# Side-chain changes in a minibinder against a YdeI/OmpD-associated protein

An arginine on a strand of the target met the starting binder with both its backbone and its charged side chain. That target was a bacteriocin-protection protein of the YdeI/OmpD-associated family from Nocardiaceae, and the binder was a 94-residue minibinder. All structures and binding effects described here were computed, and none was measured.

Target sequence: MERRNTVERPIVHFDTGAQFRDWLADNHGRTEGVWVKIAKKSSAYSSLSYEDAVNAALCYGWIDGQARRLDDDFYLQGFTPRRARSPWSMSNVRRVEVLAQQGLIAPAGQAEIDRAKADGRWDRALAGPSA

Starting binder sequence: EFLIDKYIVTITLKDGNAILSIADGNGTPFYPVNQEMMDILLEISDALVAKDQKALDAAMQELKDAFPQYDVESEAGTDDDGNDYLRVTLTKRQ

Here is the predicted structure of the unmutated complex.
Amino acid sequence: MERRNTVERPIVHFDTGAQFRDWLADNHGRTEGVWVKIAKKSSAYSSLSYEDAVNAALCYGWIDGQARRLDDDFYLQGFTPRRARSPWSMSNVRRVEVLAQQGLIAPAGQAEIDRAKADGRWDRALAGPSA
Amino acid sequence: EFLIDKYIVTITLKDGNAILSIADGNGTPFYPVNQEMMDILLEISDALVAKDQKALDAAMQELKDAFPQYDVESEAGTDDDGNDYLRVTLTKRQ
Repeated sequence: MERRNTVERPIVHFDTGAQFRDWLADNHGRTEGVWVKIAKKSSAYSSLSYEDAVNAALCYGWIDGQARRLDDDFYLQGFTPRRARSPWSMSNVRRVEVLAQQGLIAPAGQAEIDRAKADGRWDRALAGPSA
Repeated sequence: EFLIDKYIVTITLKDGNAILSIADGNGTPFYPVNQEMMDILLEISDALVAKDQKALDAAMQELKDAFPQYDVESEAGTDDDGNDYLRVTLTKRQ
């Protein structure tokens, strides 16, 4: 029987946001989250962008976390499922509205949107200073 | 892209690495930054790891120049475990 990692987040490299969405389709139940490798601007290597990663995460009710320096070419961006009372920003609301228009919000992501609407977090996010 | 009123960024040096934690002014962690801001914050972290004060000063100025709608402040410190940190606060001008 293969031993499972009990503490470690997996580190995964994606070239596109669609690849991260595909990974999330199978893995969004992982409470430990994921470290996504993102190429620094100066790097000769490529990856999905930070913004593409955030958008993919939002499709499944996940949110960005801490970032960790890795080396001269990549950094690691953490993503985890939202916690039950995780606050929403106006930026997240607007990104999700665009993603919904594109048909990209998965059922897990829609569930987080519905909870935020039901408990006032969505309306509070919309009342932000620039709205 | 859409930006918020206040960012509190803590860059902690631990075991030869840098860990970036981003929060808004209400203490809400994990607020998305745009790509340009993230790139500059990573330059700041690289300068801190390298202990390169000239690179740090240049990256801090680049942050101020790229986001002139914000007042940018920083505070250096050491946490209780002996880890040096830089806290960078961006506050939108009224």

In the starting model, the binder's second strand paired through Ala18 and Leu20 with the backbone of that arginine, Arg69, and of target Ala67. Its first helix lay against target Lys40, Lys41, Tyr50 and Tyr75, and the intervening loop reached target Asp64, Gly65, Pro87 and Ser89. Each variant was made from, and compared with, the best binder so far, called the working design.

## The central loop and first helix

The predicted consequence of F30H with D46M was a loss in complex formation, and neither change was kept. Binder Phe30 had rested on target Asp64 and Gly65, whereas His30 only grazed Asp64, Ser89 and Ser91. In the binder helix, Met46 touched target Arg69 but could not replace the salt bridges of Asp46 to Lys40 and Arg69. Binder Ala18 also lost its backbone pairing. Either change could have been responsible.

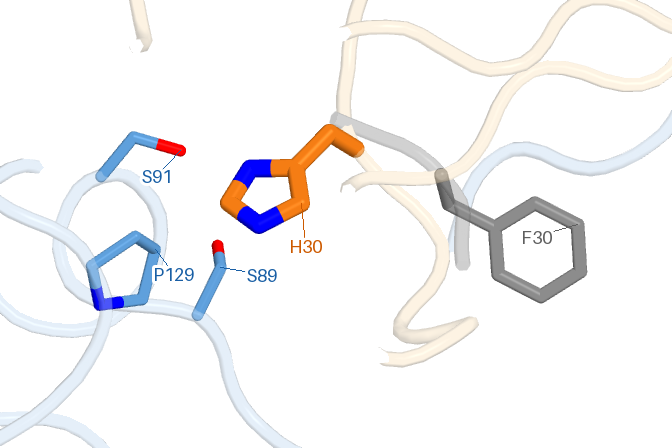
F30H near target Ser89, Ser91 and Pro129, with the old binder laid onto the new pose, the old side chain gray, the new one orange and target residues blue. Here and below, any dashes link polar atoms that lie close in one sampled model; the text goes by what most predictions agree on, which may be fewer bonds.

The L42V variant far outperformed the starting binder in predicted binding and became the working design. Leu42, in the binder helix, had contacted target Tyr75, while Val42 lay against both Tyr75 and Lys40. Binder Pro32 gained contact with target Asp64, and the backbone of binder Val33 gained a hydrogen bond to target Arg95. Valine may have let the helix and preceding loop settle more favorably.

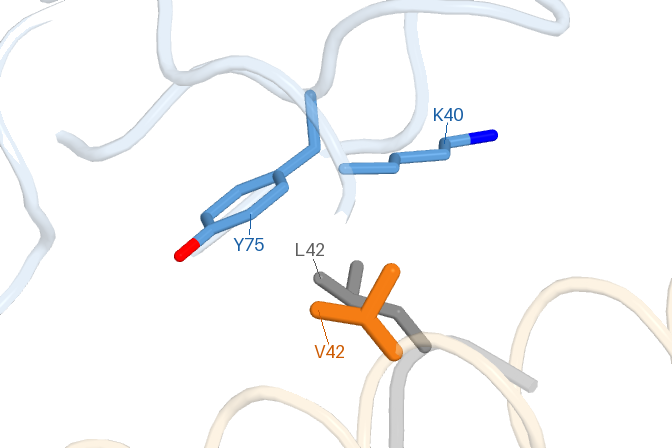
L42V beside target Lys40 and Tyr75.

## The second strand and nearby loop

With A18E, predicted affinity stayed about the same, and Ala18 was retained. On the binder strand, Glu18 touched target Arg69 and hydrogen-bonded to its backbone, replacing the alanine's main-chain pairing. Binder Asn17 lost its own bond to that backbone, so gains and losses may have cancelled. No salt bridge appeared despite the opposite charges.

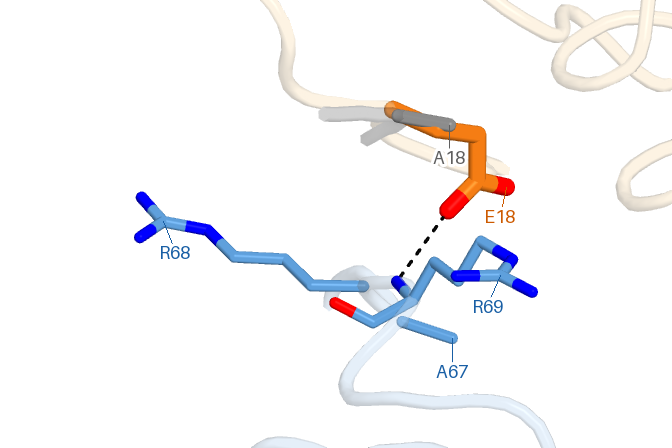
A18E beside target Ala67, Arg68 and Arg69.

The variant combining S21H and N34Y was predicted to bind worse than the working design and was set aside. Binder Ser21 had hydrogen-bonded from the strand to target Gln66, which His21 scarcely reached. In the binder loop, Asn34 had been marginally close to target Tyr50 and Glu51, and Tyr34 only brushed Glu51. Binder Pro32 lost contact with target Asp64 and Asn92, suggesting that one or both larger residues disturbed the loop.

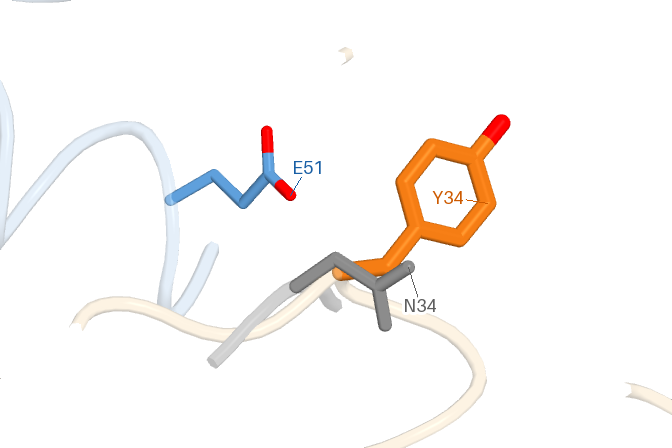
N34Y near target Glu51.

The binder bearing N17G was modelled to engage the target about as tightly as the working design, which kept Asn17. That strand residue had touched target Arg69 and hydrogen-bonded to its backbone, whereas Gly17 made no persistent contact. The asparagine's interactions therefore appeared dispensable.

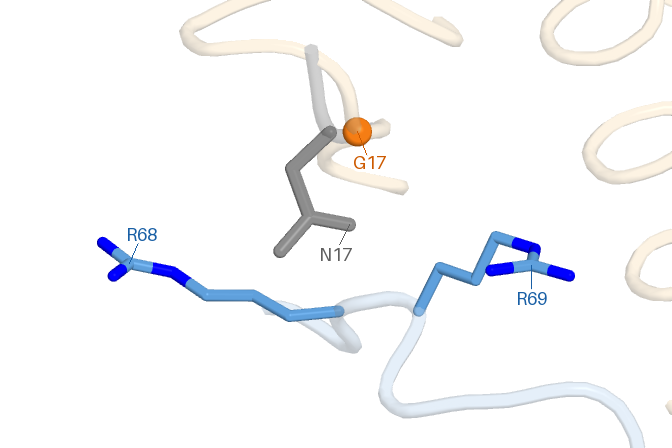
N17G near target Arg68 and Arg69.

## The amino terminus and central loop

In the variant carrying I4E and F30N, computed recognition of the target improved, and both changes joined L42V in the working design. Binder Ile4 had made no lasting contact, but Glu4 hydrogen-bonded to the side chains of target Ser89 and Ser91 and the backbone of Met90 and Ser91. A carboxylate suits such a site at the start of a helix, where backbone amides are exposed. Binder Asn30 kept the phenylalanine's contact with target Ile63 and exchanged packing against Asp64 and Gly65 for a hydrogen bond to the Asp64 backbone. The two contributions were not separated.

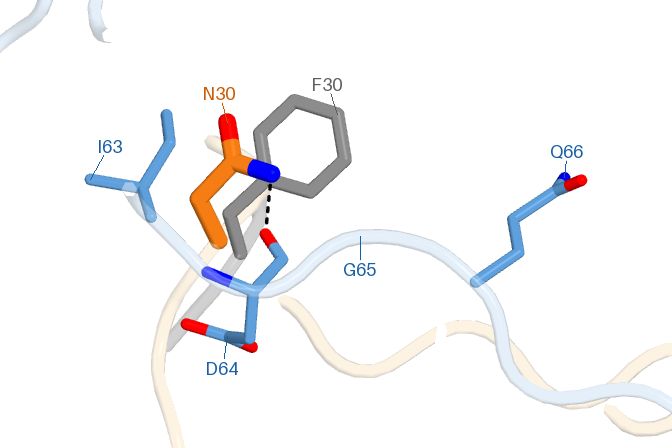
F30N beside target Ile63, Asp64, Gly65 and Gln66.

Combining E4Y with M38V brought a large predicted loss in complex formation, and both were discarded. Binder Tyr4 leaned on target Ser89 without any of the glutamate's hydrogen bonds. In the binder helix, Val38 still contacted target Tyr50 and Tyr75, as Met38 had, while binder Pro32 lost target Val54 and Asp64. The contacts pointed toward position 4, although a cost from the shorter valine could not be excluded.

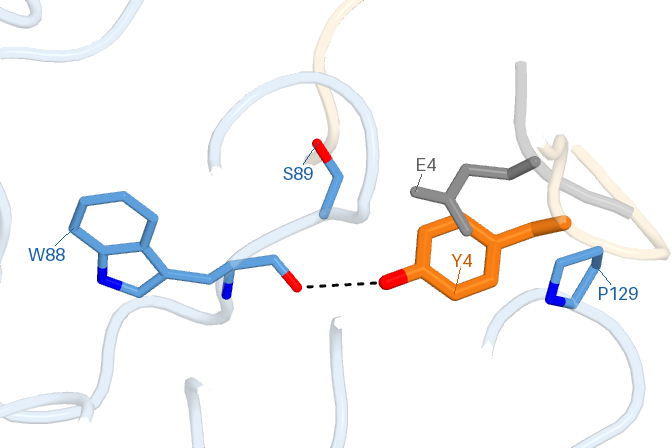
E4Y near target Trp88, Ser89 and Pro129, with the old binder laid onto the new pose.

The V33K variant fell far short of the working design in predicted binding and was dropped. In the binder loop, Val33 had rested against target Tyr50 while its backbone hydrogen-bonded to Tyr50 and Arg95. Lys33 kept the Arg95 bond, touched target Val54 and formed a salt bridge with target Asp64, but lost both interactions with Tyr50. Neighboring loop contacts also shifted. The new charge pair apparently could not compensate for losing a compact, nonpolar fit against the tyrosine.

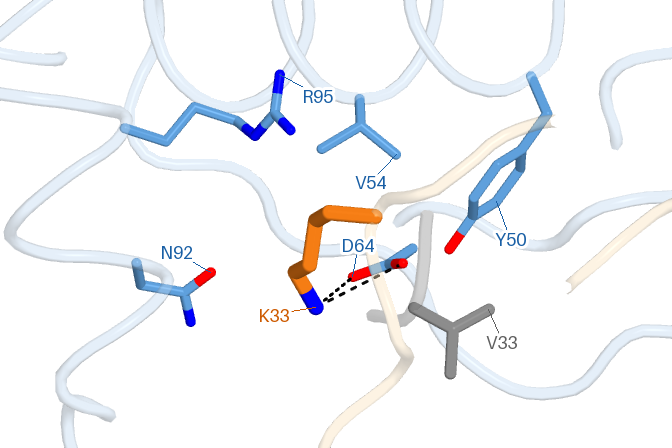
V33K among target Tyr50, Val54, Asp64, Asn92 and Arg95.

With E4W and P32K together, predicted affinity went down, and neither was carried forward. Binder Trp4 touched target Ser89 but lacked the hydrogen bonds of Glu4. Binder Pro32 had fitted against target Val54, Asp64 and Asn92; Lys32 kept the Asn92 contact and formed a salt bridge with Asp64. The backbone of binder Val33 lost its bonds to target Tyr50 and Arg95, possibly because proline had held the loop in shape, though its role was not isolated.

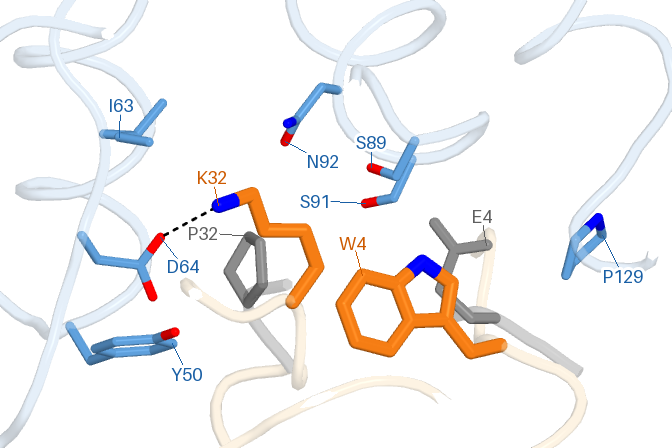
P32K and E4W with target Tyr50, Asp64, Ser89, Ser91 and Asn92.

## Along the target's strands

The V42W variant was expected to bind about as well as the working design, so Val42 stayed. The valine had contacted target Lys40 and Tyr75, whereas Trp42 reached from the binder helix across target Ala67, Arg68, Arg69 and Tyr75. Binder Met38 lost its Tyr75 contact, perhaps offsetting the added surface. Tolerance of so large a residue argued against small size alone as the reason valine had surpassed leucine.

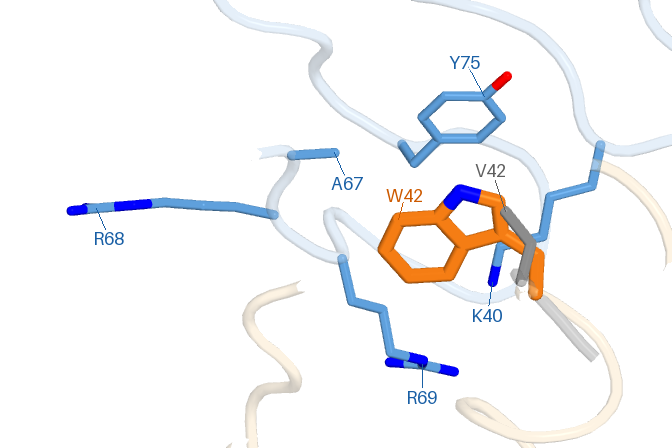
V42W among target Lys40, Ala67, Arg68, Arg69 and Tyr75.

The binder bearing S21A and T28R engaged the target about as tightly as the working design in the model, and neither change was adopted. On the binder strand, Ala21 gave up the serine's hydrogen bond to target Gln66. In the binder loop, Arg28 lay against target Pro87 as Thr28 had. The Gln66 bond thus seemed inessential, making its loss an unlikely sole explanation for the earlier result with S21H and N34Y.

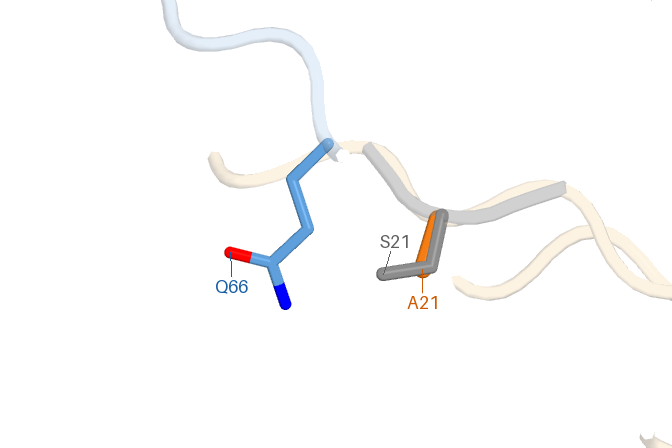
S21A beside target Gln66.

## Around target Ser89 and the adjoining helix

In the variant with E1S and Y31T, predicted recognition was better than in the working design, and both changes were carried forward. Binder Glu1 had lacked a stable contact, and Ser1 only skimmed target Arg94. Binder Thr31 touched target Ser89, like the tyrosine before it. Elsewhere, the backbone of binder Phe2 gained a hydrogen bond to target Ser91, while binder Glu4 gained packing against target Met90 but lost its bonds to the serine side chains. Contacts at the changed positions did not explain the gain.

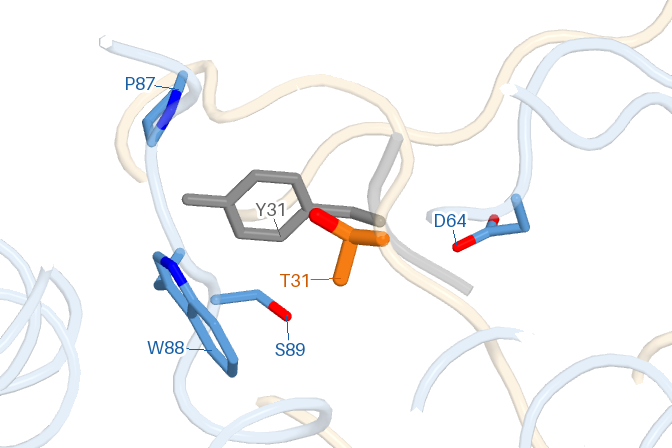
Y31T near target Asp64, Pro87, Trp88 and Ser89.

F2D made no appreciable difference to predicted complex formation, and Phe2 was retained. Near the binder's amino terminus, the phenylalanine had covered target Arg94, Arg95 and Val98 and bonded through its backbone to target Ser91. Asp2 kept only the Arg94 contact. Either the lost interactions contributed little, or a negative charge near the arginines compensated for them.

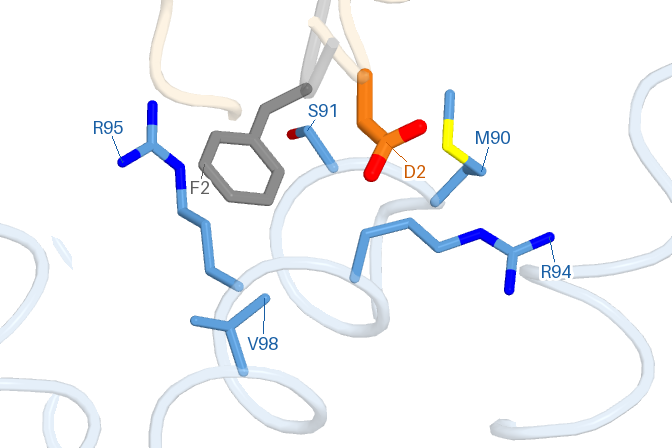
F2D near target Met90, Ser91, Arg94, Arg95 and Val98.

## The start of the first helix and the binder loops

The variant with E4P and Q35N roughly paralleled the working design in computed binding and was not adopted. Binder Pro4 made no sustained contact, giving up the hold of Glu4 on target Met90 and Ser91. In the binder helix, Asn35 preserved the glutamine's hydrogen bonds with target Tyr50 and Glu51 and added side-chain bonds to Ser49 and Glu51. Binder Asn30 gained bonds to target Asp64 and Asn92. These gains may have masked a cost, but Glu4 was evidently replaceable in this setting.

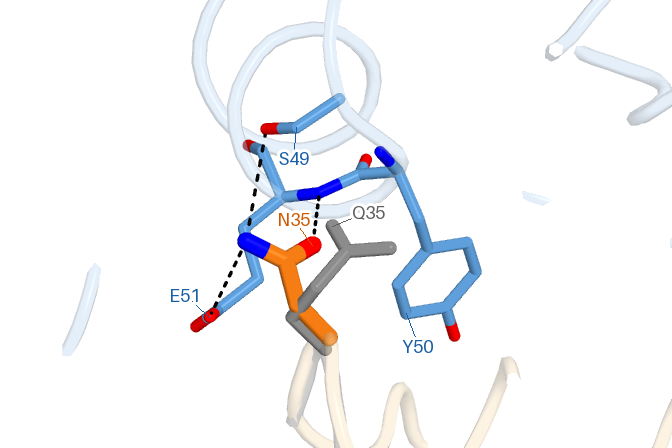
Q35N beside target Ser49, Tyr50 and Glu51.

For N26H with Q35H, predicted affinity was essentially unchanged, and the working design stood. In the binder loop, His26 settled against target Pro129, which Asn26 had hardly reached. Binder His35 contacted target Ser49 and Tyr50 and kept its main-chain bond to Glu51, but lacked the glutamine's bonds to the target backbone. A salt bridge also formed between binder Glu62 and target Lys41, without evident net benefit.

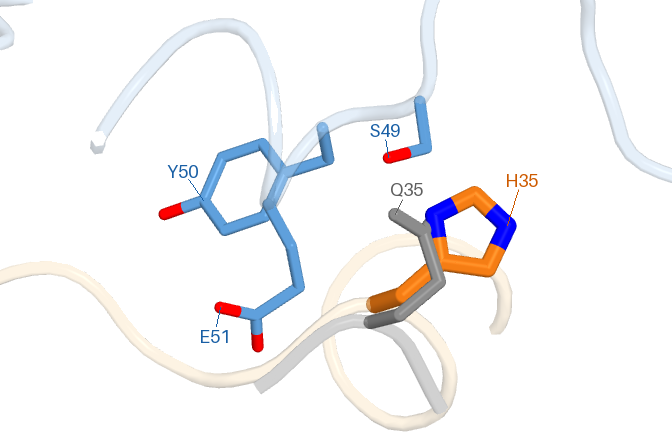
Q35H beside target Ser49, Tyr50 and Glu51.

The variant pairing E4Y with N30L was expected to bind worse than the working design and was rejected. Binder Tyr4 again rested on target Ser89, without the glutamate's bonds to the Met90 and Ser91 backbone. Binder Asn30 had fitted against target Ile63 and Asp64, whereas nonpolar Leu30 made only glancing contact with Asp64. Binder Phe2 also shifted away from target Arg95 and Val98. The result was consistent with a poor fit for aromatic residues at position 4, though leucine may have contributed.

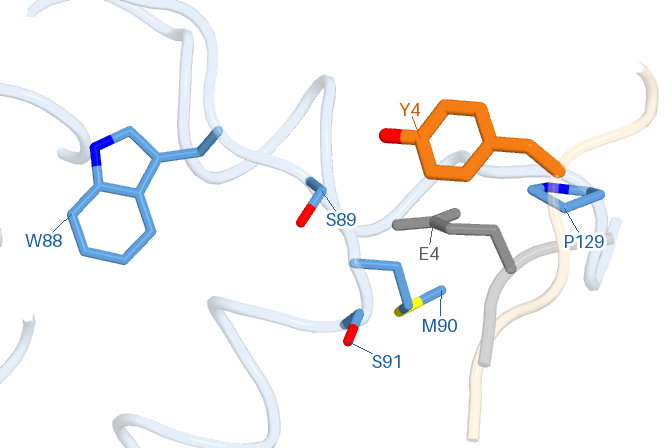
E4Y near target Trp88, Ser89, Met90, Ser91 and Pro129.

## The helix ends and paired strand

The binder bearing V49A was predicted to engage the target about as tightly as the working design, which kept Val49. That helix residue had leaned on target Arg69, and the shorter alanine scarcely reached it. The backbone of binder Asn30 gained a bond to target Asn92. Packing at position 49 appeared to contribute little.

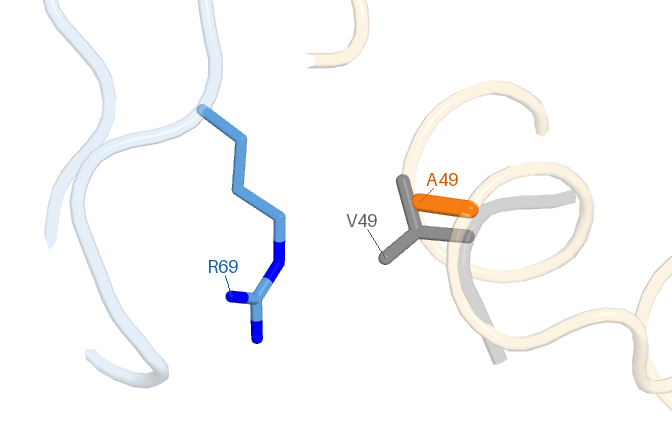
V49A near target Arg69.

In the variant with I19E and Q35S, modelled recognition about equalled that of the working design, and neither change was kept. On the binder strand, Ile19 had lain against target Gln66, while Glu19 only brushed Gln66, Ala67 and Arg68. Binder Ser35 retained hydrogen bonds with target Glu51 but lost the glutamine's packing and its bond to Tyr50. New contacts of binder Pro32 with target Tyr50 and binder Glu62 with target Lys41 may have compensated.

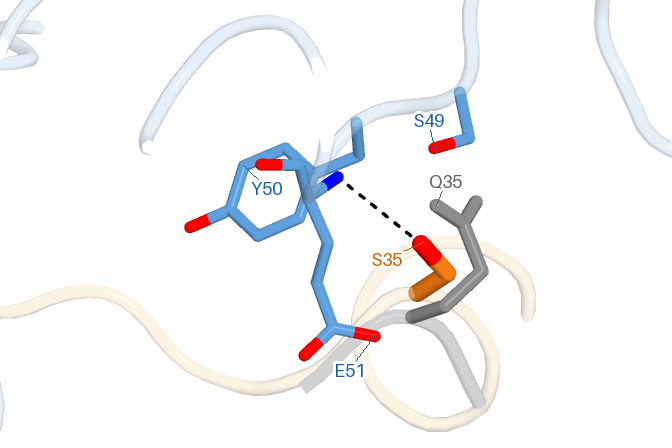
Q35S beside target Ser49, Tyr50 and Glu51.

## The whole interface

The best design overall carried E1S, I4E, F30N, Y31T and L42V. It ranked far above the starting binder in predicted binding, and its interface was modelled with confidence.

Final binder sequence: SFLEDKYIVTITLKDGNAILSIADGNGTPNTPVNQEMMDILVEISDALVAKDQKALDAAMQELKDAFPQYDVESEAGTDDDGNDYLRVTLTKRQ

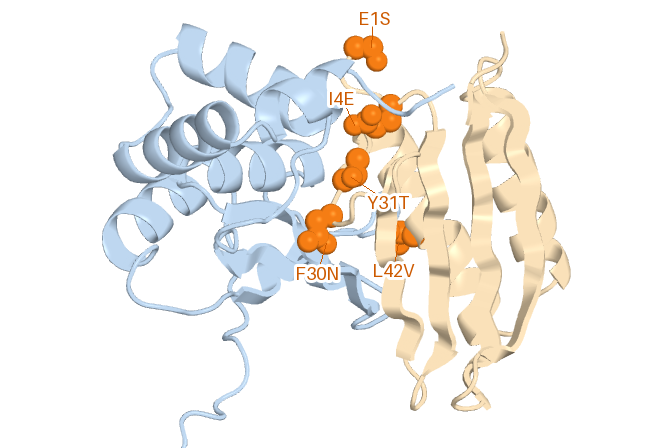
The final complex, with the target pale blue, the binder pale orange and side chains that differ from the start shown as orange spheres.

The predictions favored a binder that paired its backbone at positions 18 and 20 with target Arg69 and Ala67 and presented nonpolar helix residues at 38 and 42 to target Tyr75. Valine at binder position 42 gave the only gain traceable to a single change, although tryptophan did about as well there. Binder Asp46 complemented target Lys40 and Arg69, but its removal was tested only alongside another change.

In the binder's central loop, the favored arrangement placed compact, nonpolar Pro32 and Val33 against target Val54 and Tyr50, with small polar residues at 30 and 31. Glutamate at binder position 4 suited the backbone of target Met90 and Ser91, although proline was tolerated alongside Q35N. Evidence for binder positions 4, 30, 31 and 32 came entirely from paired changes. Position 35 accepted several polar residues, all retaining a main-chain bond to target Glu51, and positions 2, 17, 18 and 49 tolerated the single changes tried.

The predictions argued most directly against lysine at binder position 33, despite its salt bridge with target Asp64. Less certainly, they disfavored lysine at 32, large aromatic residues at 4, histidine or leucine at 30, and added bulk at 21 and 34 together. Overall, they favored preserving the central loop's close fit and backbone hydrogen bonds over adding a charge pair at their expense.